Interviewer: The target is toxin ParE1/3/4 from Falsiroseomonas.

Target sequence: MLRLRFFPAAIADLVDTRAYVADHRPASAGPLVDRLIDRVRLLADHPDAGERLPRLGPGVRRLTEAPYVILYRTTAEEVQVLRILHGARRITRRALPPG

Starting minibinder: MEEAFKNLKKKSLEELIELIKKYSSDGETYDVFKNKMDKVEGDDEKMKEVARIFLKIIKESNQ

Folding the sequences together gives this model.
Amino acid sequence: MLRLRFFPAAIADLVDTRAYVADHRPASAGPLVDRLIDRVRLLADHPDAGERLPRLGPGVRRLTEAPYVILYRTTAEEVQVLRILHGARRITRRALPPG
Amino acid sequence: MEEAFKNLKKKSLEELIELIKKYSSDGETYDVFKNKMDKVEGDDEKMKEVARIFLKIIKESNQ
């Protein structure tokens, strides 16, 4: 339905998440990354599935895949995956990539 | 592009990197890729996993 666009910061987040999990629970790292990507794919068909976060900007939402939070923004043409953060982290405007 | 993205687990590191060069949407994404590869330099399996994550995302973004 809508196109998916991963911002570079979100890709970096995924790589870092995989590395962290691989160091602690190696067998879980691959399946976790696959789960997070599958959750993001859902947003192409259901861009309003996440909780609105208007403080962070127009169209900004979050979707939980515990213990991670997918921070994204919807436009008329695409779902923009902005960050993928561990849920214990505080989400502020500084967490958003430019643009 | 579908054929190029099949069987990523069987591709060599060089093949994976060439796909990323060919299909990266912008220079900033490629710069992040280089940065992450540098952090795992010397560990072939970790380098392949970084490249595979990037390729999975490139595929999802180009659908």

Designer: Every structure and every effect on binding here comes from computation, not experiment.

Interviewer: The first round is E28M/E60K. Binder E28 rests against target P8, while E60 touches target I37 and R41, forming a salt bridge with the arginine. Does the pair help or hurt?

Designer: It is predicted to hurt badly. M28 stays on P8. K60 keeps I37 but trades R41 for a salt bridge with target D38. A positive charge near R41 may be unwelcome, though either edit could be responsible.

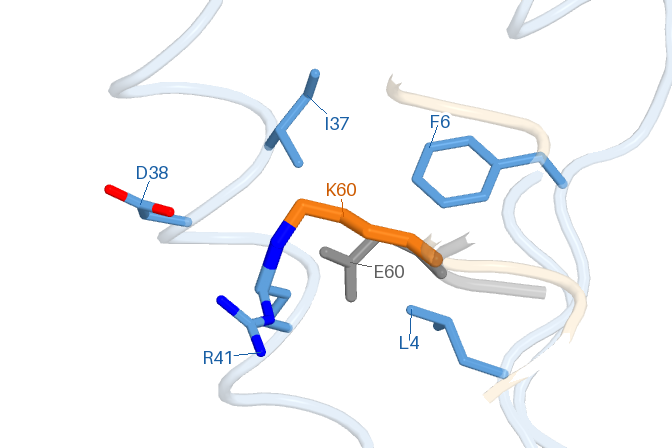
E60K with target I37, D38 and R41, showing the old side chain in gray, the new one in orange and target residues in blue. Each close-up shows one of several predicted models, with close polar atoms joined by dashes; the text counts only contacts that most of the models share.

Interviewer: Binder I53, in helix 3, lies against target V15 and R18. How does I53W rank against the starting design?

Designer: Below it in predicted binding. Tryptophan reaches further, to target V33 and I37, and binder S61 gains a hydrogen bond to the backbone of target F6. But E60 stops packing against R41, so the large ring may shift the helix.

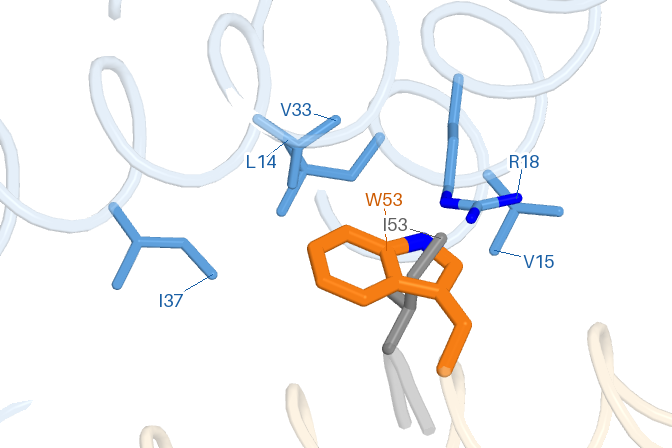
I53W with target L14, V15, R18, V33 and I37.

Interviewer: Tell me what I53F/Q63E does to affinity. It changes the same isoleucine, plus the binder's terminal Q63, which grazes target R41.

Designer: Predicted affinity is about unchanged, so the starting design remains the current lead. F53 adds target L14 and V33, S61 bonds to the F6 backbone, and E63 has no lasting contact. The smaller ring seems tolerated, without a net benefit.

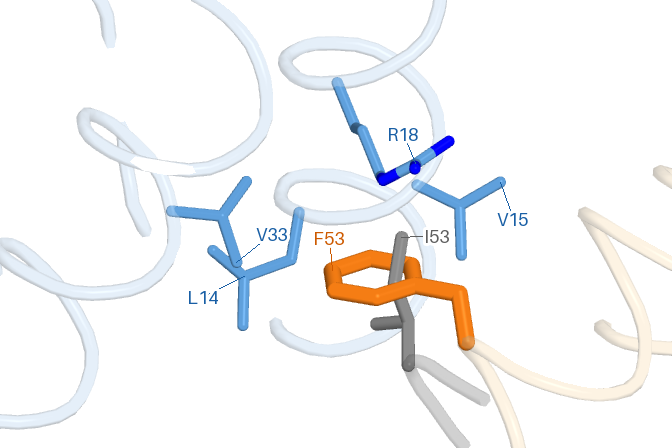
I53F with target L14, V15, R18 and V33.

Interviewer: Does E28Q, at the helix 2 residue resting on target P8, disrupt association?

Designer: No, modelled association is essentially unaffected. Q28 only brushes P8, while binder I53 picks up target L14. The negative charge at 28 appears dispensable.

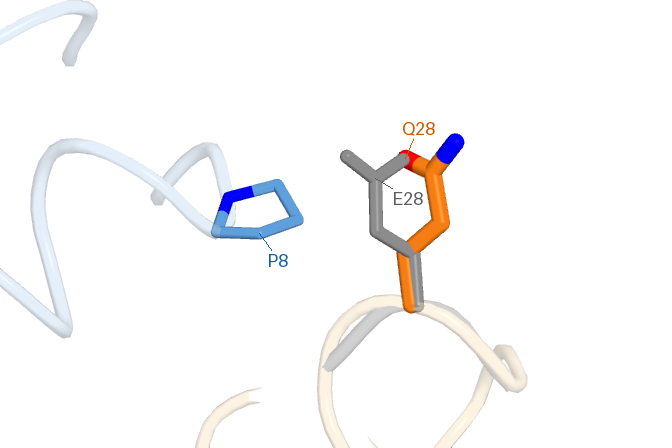
E28Q with target P8.

Interviewer: Could D26A/K36N/E49K/S61N boost binding? Binder K36 touches target A12 and V15 and pairs with D16, and E49 pairs with target R18. D26 skims target P8, and S61 skims L4, R5 and F6.

Designer: No, predicted binding falls. N36 keeps only V15, K49 puts a positive charge beside R18, A26 loses contact and N61 stays peripheral. Binder K39 takes over target D16 and E28 pairs with target R5, apparently without compensating. Breaking the original charge pairs is a plausible cause, but the edits can't be separated.

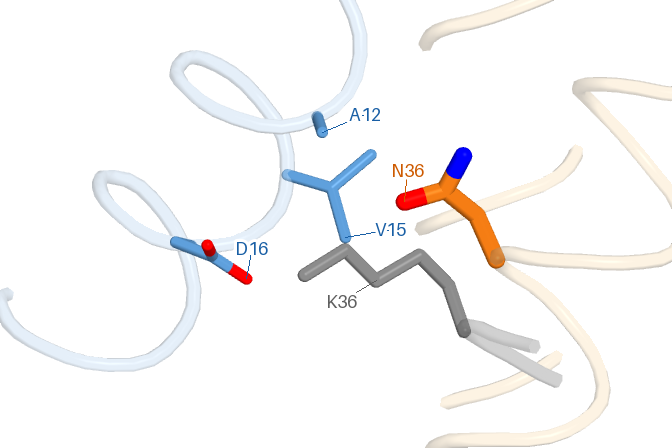
K36N with target A12, V15 and D16.

Interviewer: Next is K56Q/E60K. Binder K56 bridges to target D34, E60 bridges to R41, and both touch I37. Help or hurt?

Designer: It hurts a great deal in the prediction. Q56 gives up D34 and I37 and merely grazes target R18. K60 again pairs with target D38, retaining a backbone hydrogen bond with R41. Both rounds containing E60K fare badly, which casts suspicion on it, but losing the D34 bridge could contribute too.

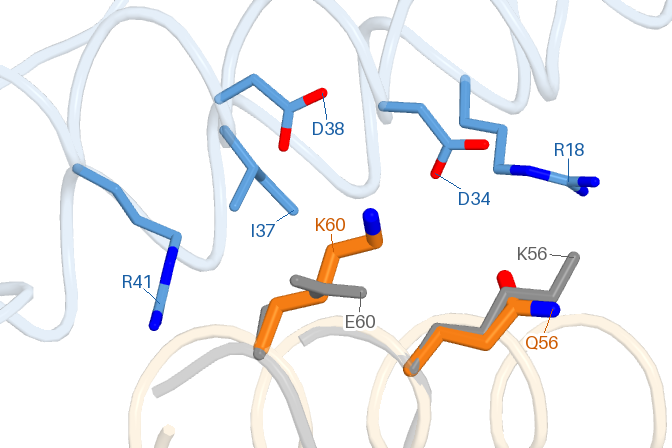
K56Q/E60K with target R18, D34, I37, D38 and R41, the old binder overlaid on the new pose.

Interviewer: Where does E41K/E60L rank? Binder E41 sits in a loop with no stable target contact, and E60 is the partner of target R41.

Designer: Above the starting design in predicted binding, so it becomes the current lead. L60 packs against target L4, F6 and R41, and I53 gains L14. Covering those nonpolar strand residues may be worth more than an exposed salt bridge. K41 makes no steady contact, which points toward the leucine, though neither edit is tested alone.

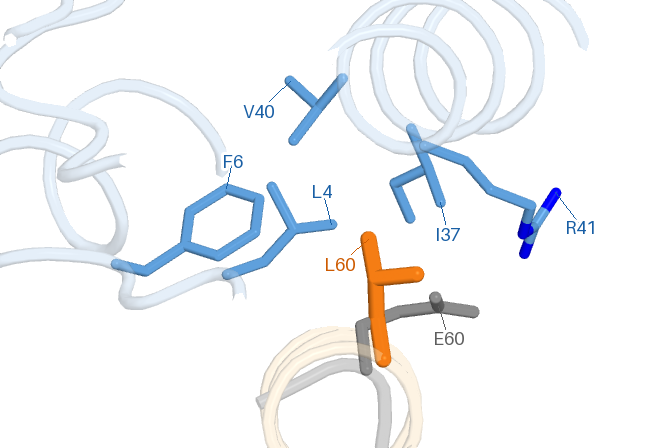
E60L with target L4, F6, I37, V40 and R41.

Interviewer: Binder I57, in helix 3, contacts target F6, I11 and L14. What does I57T do to affinity?

Designer: It raises predicted affinity and joins the current lead. T57 keeps F6 and I11 but lets go of L14. Meanwhile binder I53 reaches target V33 and S61 bonds to the F6 backbone. A smaller side chain may let the helix settle more comfortably.

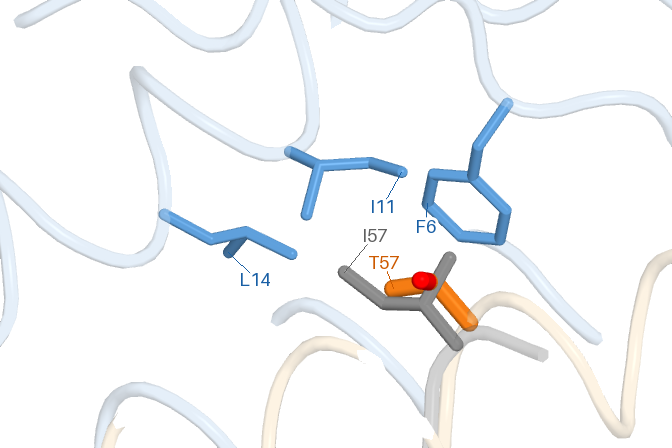
I57T with target F6, I11 and L14.

Interviewer: Binder M37, in helix 2, has no regular contact with the target. Does M37L disrupt association?

Designer: No, computed association stays about the same, and the edit isn't kept. L37 also stays clear of the target. Binder V32 slips off target A12 with no evident cost.

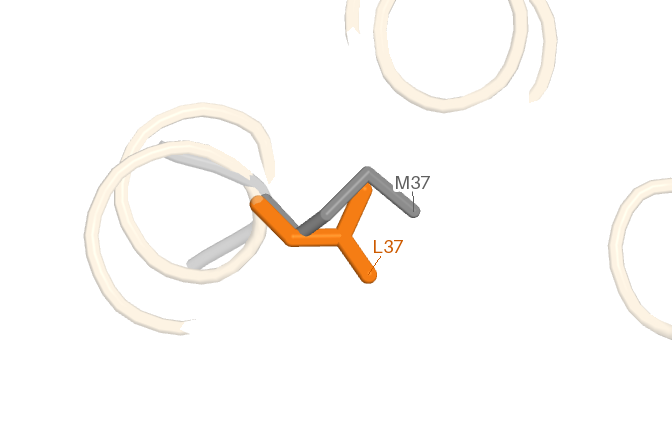
M37L, with no target residue near enough to draw.

Interviewer: Could V50I/F54M/K56E/L60E boost binding? Binder V50 touches target V15, F54 covers I11 and V15, K56 meets D34 and I37, and L60 lies on F6 and R41.

Designer: No, predicted binding drops sharply. I50 keeps V15, but M54 holds only I11, and E56 loses the D34 bridge and most of its contact with I37. E60 touches F6 and restores the R41 bridge, which doesn't rescue the design. Reversing the charge at 56 and thinning the nonpolar packing are likely contributors.

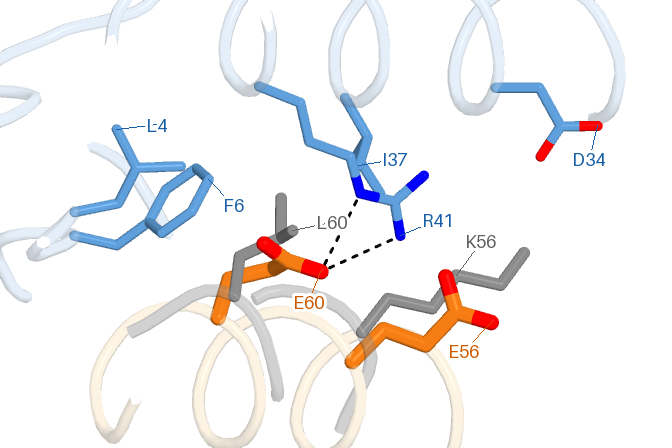
K56E/L60E with target L4, F6, D34, I37 and R41.

Interviewer: In the current lead, binder S61 hydrogen-bonds to the backbone of target F6. Does S61A help or hurt?

Designer: Neither, by prediction, so serine stays. Alanine can't make that side-chain bond and only brushes target L4. The bond probably contributes little, perhaps because water can replace it.

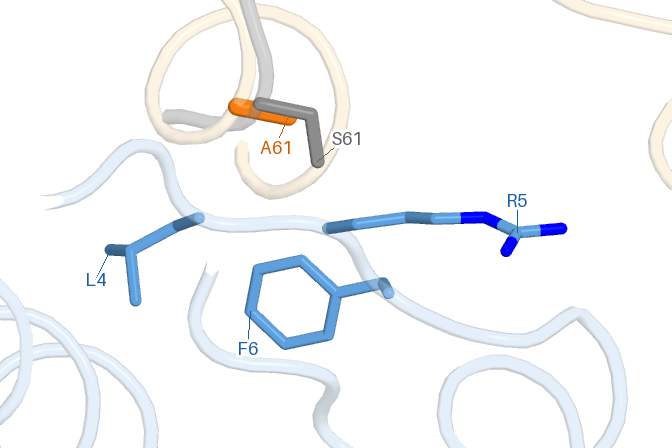
S61A with target L4, R5 and F6.

Interviewer: How does K10E/R52E rank? Binder K10 is in a loop, R52 is in helix 3, and neither steadily touches the target.

Designer: Level with the current lead in modelled binding, and it isn't carried forward. Neither glutamate engages the target, though V32 again leaves A12. Charge seems to matter little at these positions outside the interface.

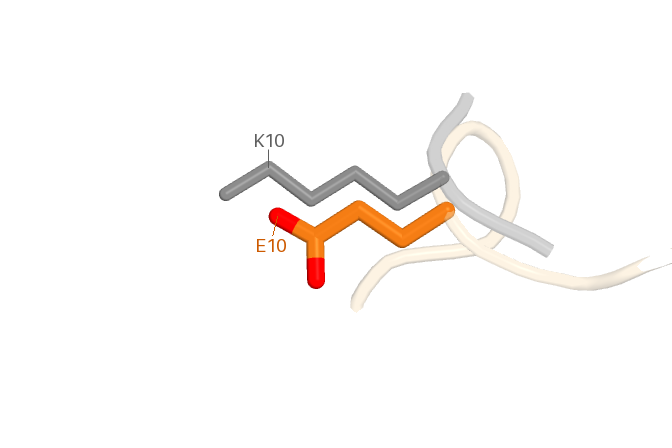
K10E, with no target residue near enough to draw.

Interviewer: Tell me what K36L does to affinity. That helix 2 lysine lies across target A12 and V15 and pairs with D16.

Designer: It lowers predicted affinity. Leucine keeps A12 and V15 but cannot pair with D16. Elsewhere, V32 leaves A12 and S61 bonds to the backbone of target L4. The lost salt bridge is the likeliest cause, consistent with the round containing K36N. Lysine offers both a nonpolar stem and a charged tip.

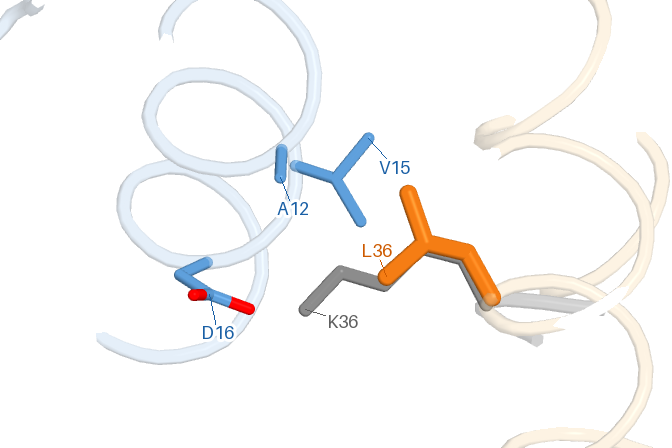
K36L with target A12, V15 and D16.

Interviewer: Binder T57 sits against target F6 and I11. Does T57A disrupt association?

Designer: No, predicted association holds about steady, and threonine stays. Alanine still touches both residues, while V32 loses A12. This suggests that threonine's advantage over isoleucine comes from its size rather than its hydroxyl.

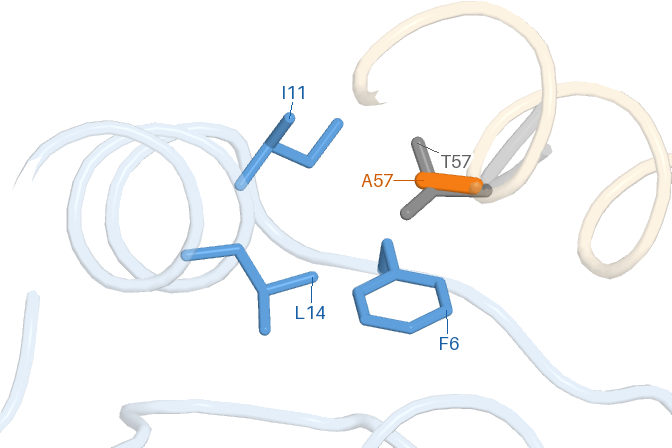
T57A with target F6, I11 and L14.

Interviewer: Could V50K boost binding? That helix 3 valine rests on target V15.

Designer: No, it is expected to reduce binding. K50 still touches V15, so the contacts alone don't explain it. Placing a charge against a nonpolar surface may carry a cost for shedding water.

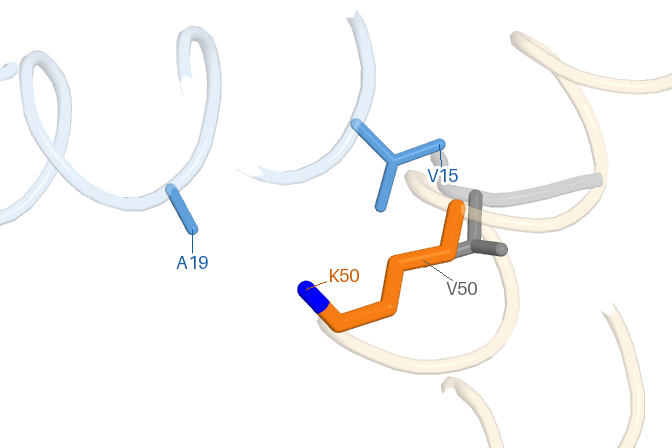
V50K with target V15 and A19.

Interviewer: Now G27E/V32T/M47Q/S61M. Binder V32 touches target A12, S61 bonds to the F6 backbone, and G27 and M47 have no steady contact. Help or hurt?

Designer: It is predicted to help, and all these edits enter the current lead. M61 packs against target R5 and F6, T32 moves over to P8, and E27 and Q47 stay out of contact. Methionine covering the target's strand is a plausible reason, but no variant isolates it.

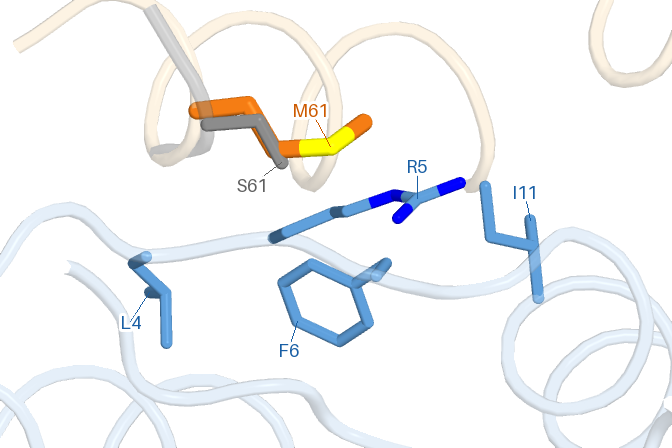
S61M with target L4, R5, F6 and I11.

Interviewer: How does E49G/F54Y/K56W/L60S rank? Binder E49 pairs with target R18 and K56 with D34. F54 covers target I11 and V15, and L60 now spans L4, F6, I37 and R41.

Designer: Far below the current lead in predicted binding. Y54 keeps its contacts, and W56 spreads over target F6, I37, V40 and R41. But both salt bridges go, S60 only skims L4 and F6, and binder R52 ends up near the like-charged target R18. Tryptophan's extra packing and a new bridge from binder K46 to target D23 apparently can't cover those losses.

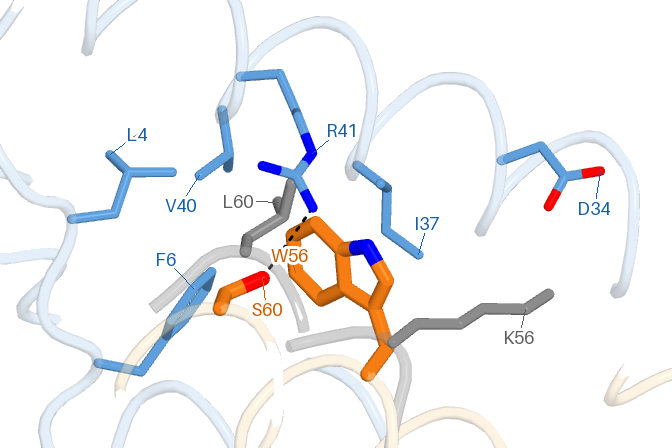
K56W/L60S with target L4, F6, D34, I37, V40 and R41.

Interviewer: What does F54L/T57M/L60K/M61R do to affinity? Together, these helix 3 residues cover target L4, R5, F6, I11, V15, I37 and R41.

Designer: It lowers predicted affinity drastically. The modelled placement is too uncertain to read contacts from. Positive charges near target R5 and R41, and more bulk at 57, could each contribute.

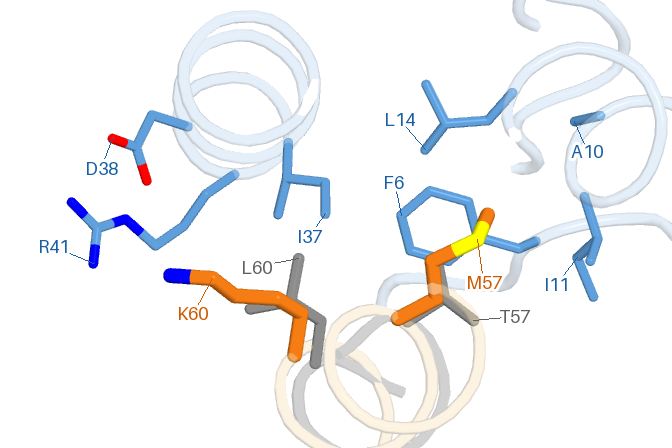
T57M/L60K with target F6, I11, L14, I37, D38 and R41.

Interviewer: Which design comes out best overall?

Designer: The one carrying G27E/V32T/E41K/M47Q/I57T/E60L/S61M. Its predicted binding is far better than the starting design's, and its interface is modelled with confidence.

Final sequence: MEEAFKNLKKKSLEELIELIKKYSSDEETYDTFKNKMDKVKGDDEKQKEVARIFLKTIKLMNQ

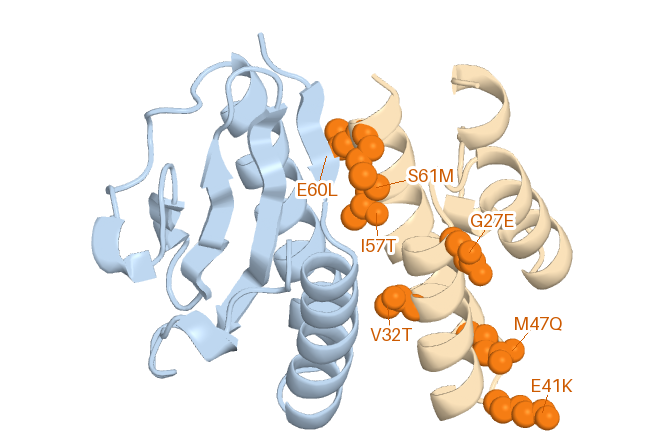
The final complex, with the target pale blue, the binder pale orange and side chains that differ from the start as orange spheres.

Interviewer: What does this target want from a binder?

Designer: The predictions favor a largely nonpolar face on helix 3, bordered by matched charges. Binder V50, I53 and F54 gather around target V15, with I53 extending to L14 and V33, and F54 to I11. Position 57 does best small, as threonine or alanine, against target F6 and I11. L60 and M61 cover the target's strand around L4, R5 and F6, though each arrives with other edits. Binder E28 and T32 rest on target P8 at the edge.

Around that face, the predictions favor K36 opposite target D16, E49 opposite R18 and K56 opposite D34. The evidence is most direct for K36, since the others change only in combinations. They argue against lysine at 50, tryptophan at 53, leucine at 36 and, less cleanly, charged or small polar residues in place of L60. Extra contacts alone don't reliably improve predicted binding; size and charge have to suit the spot.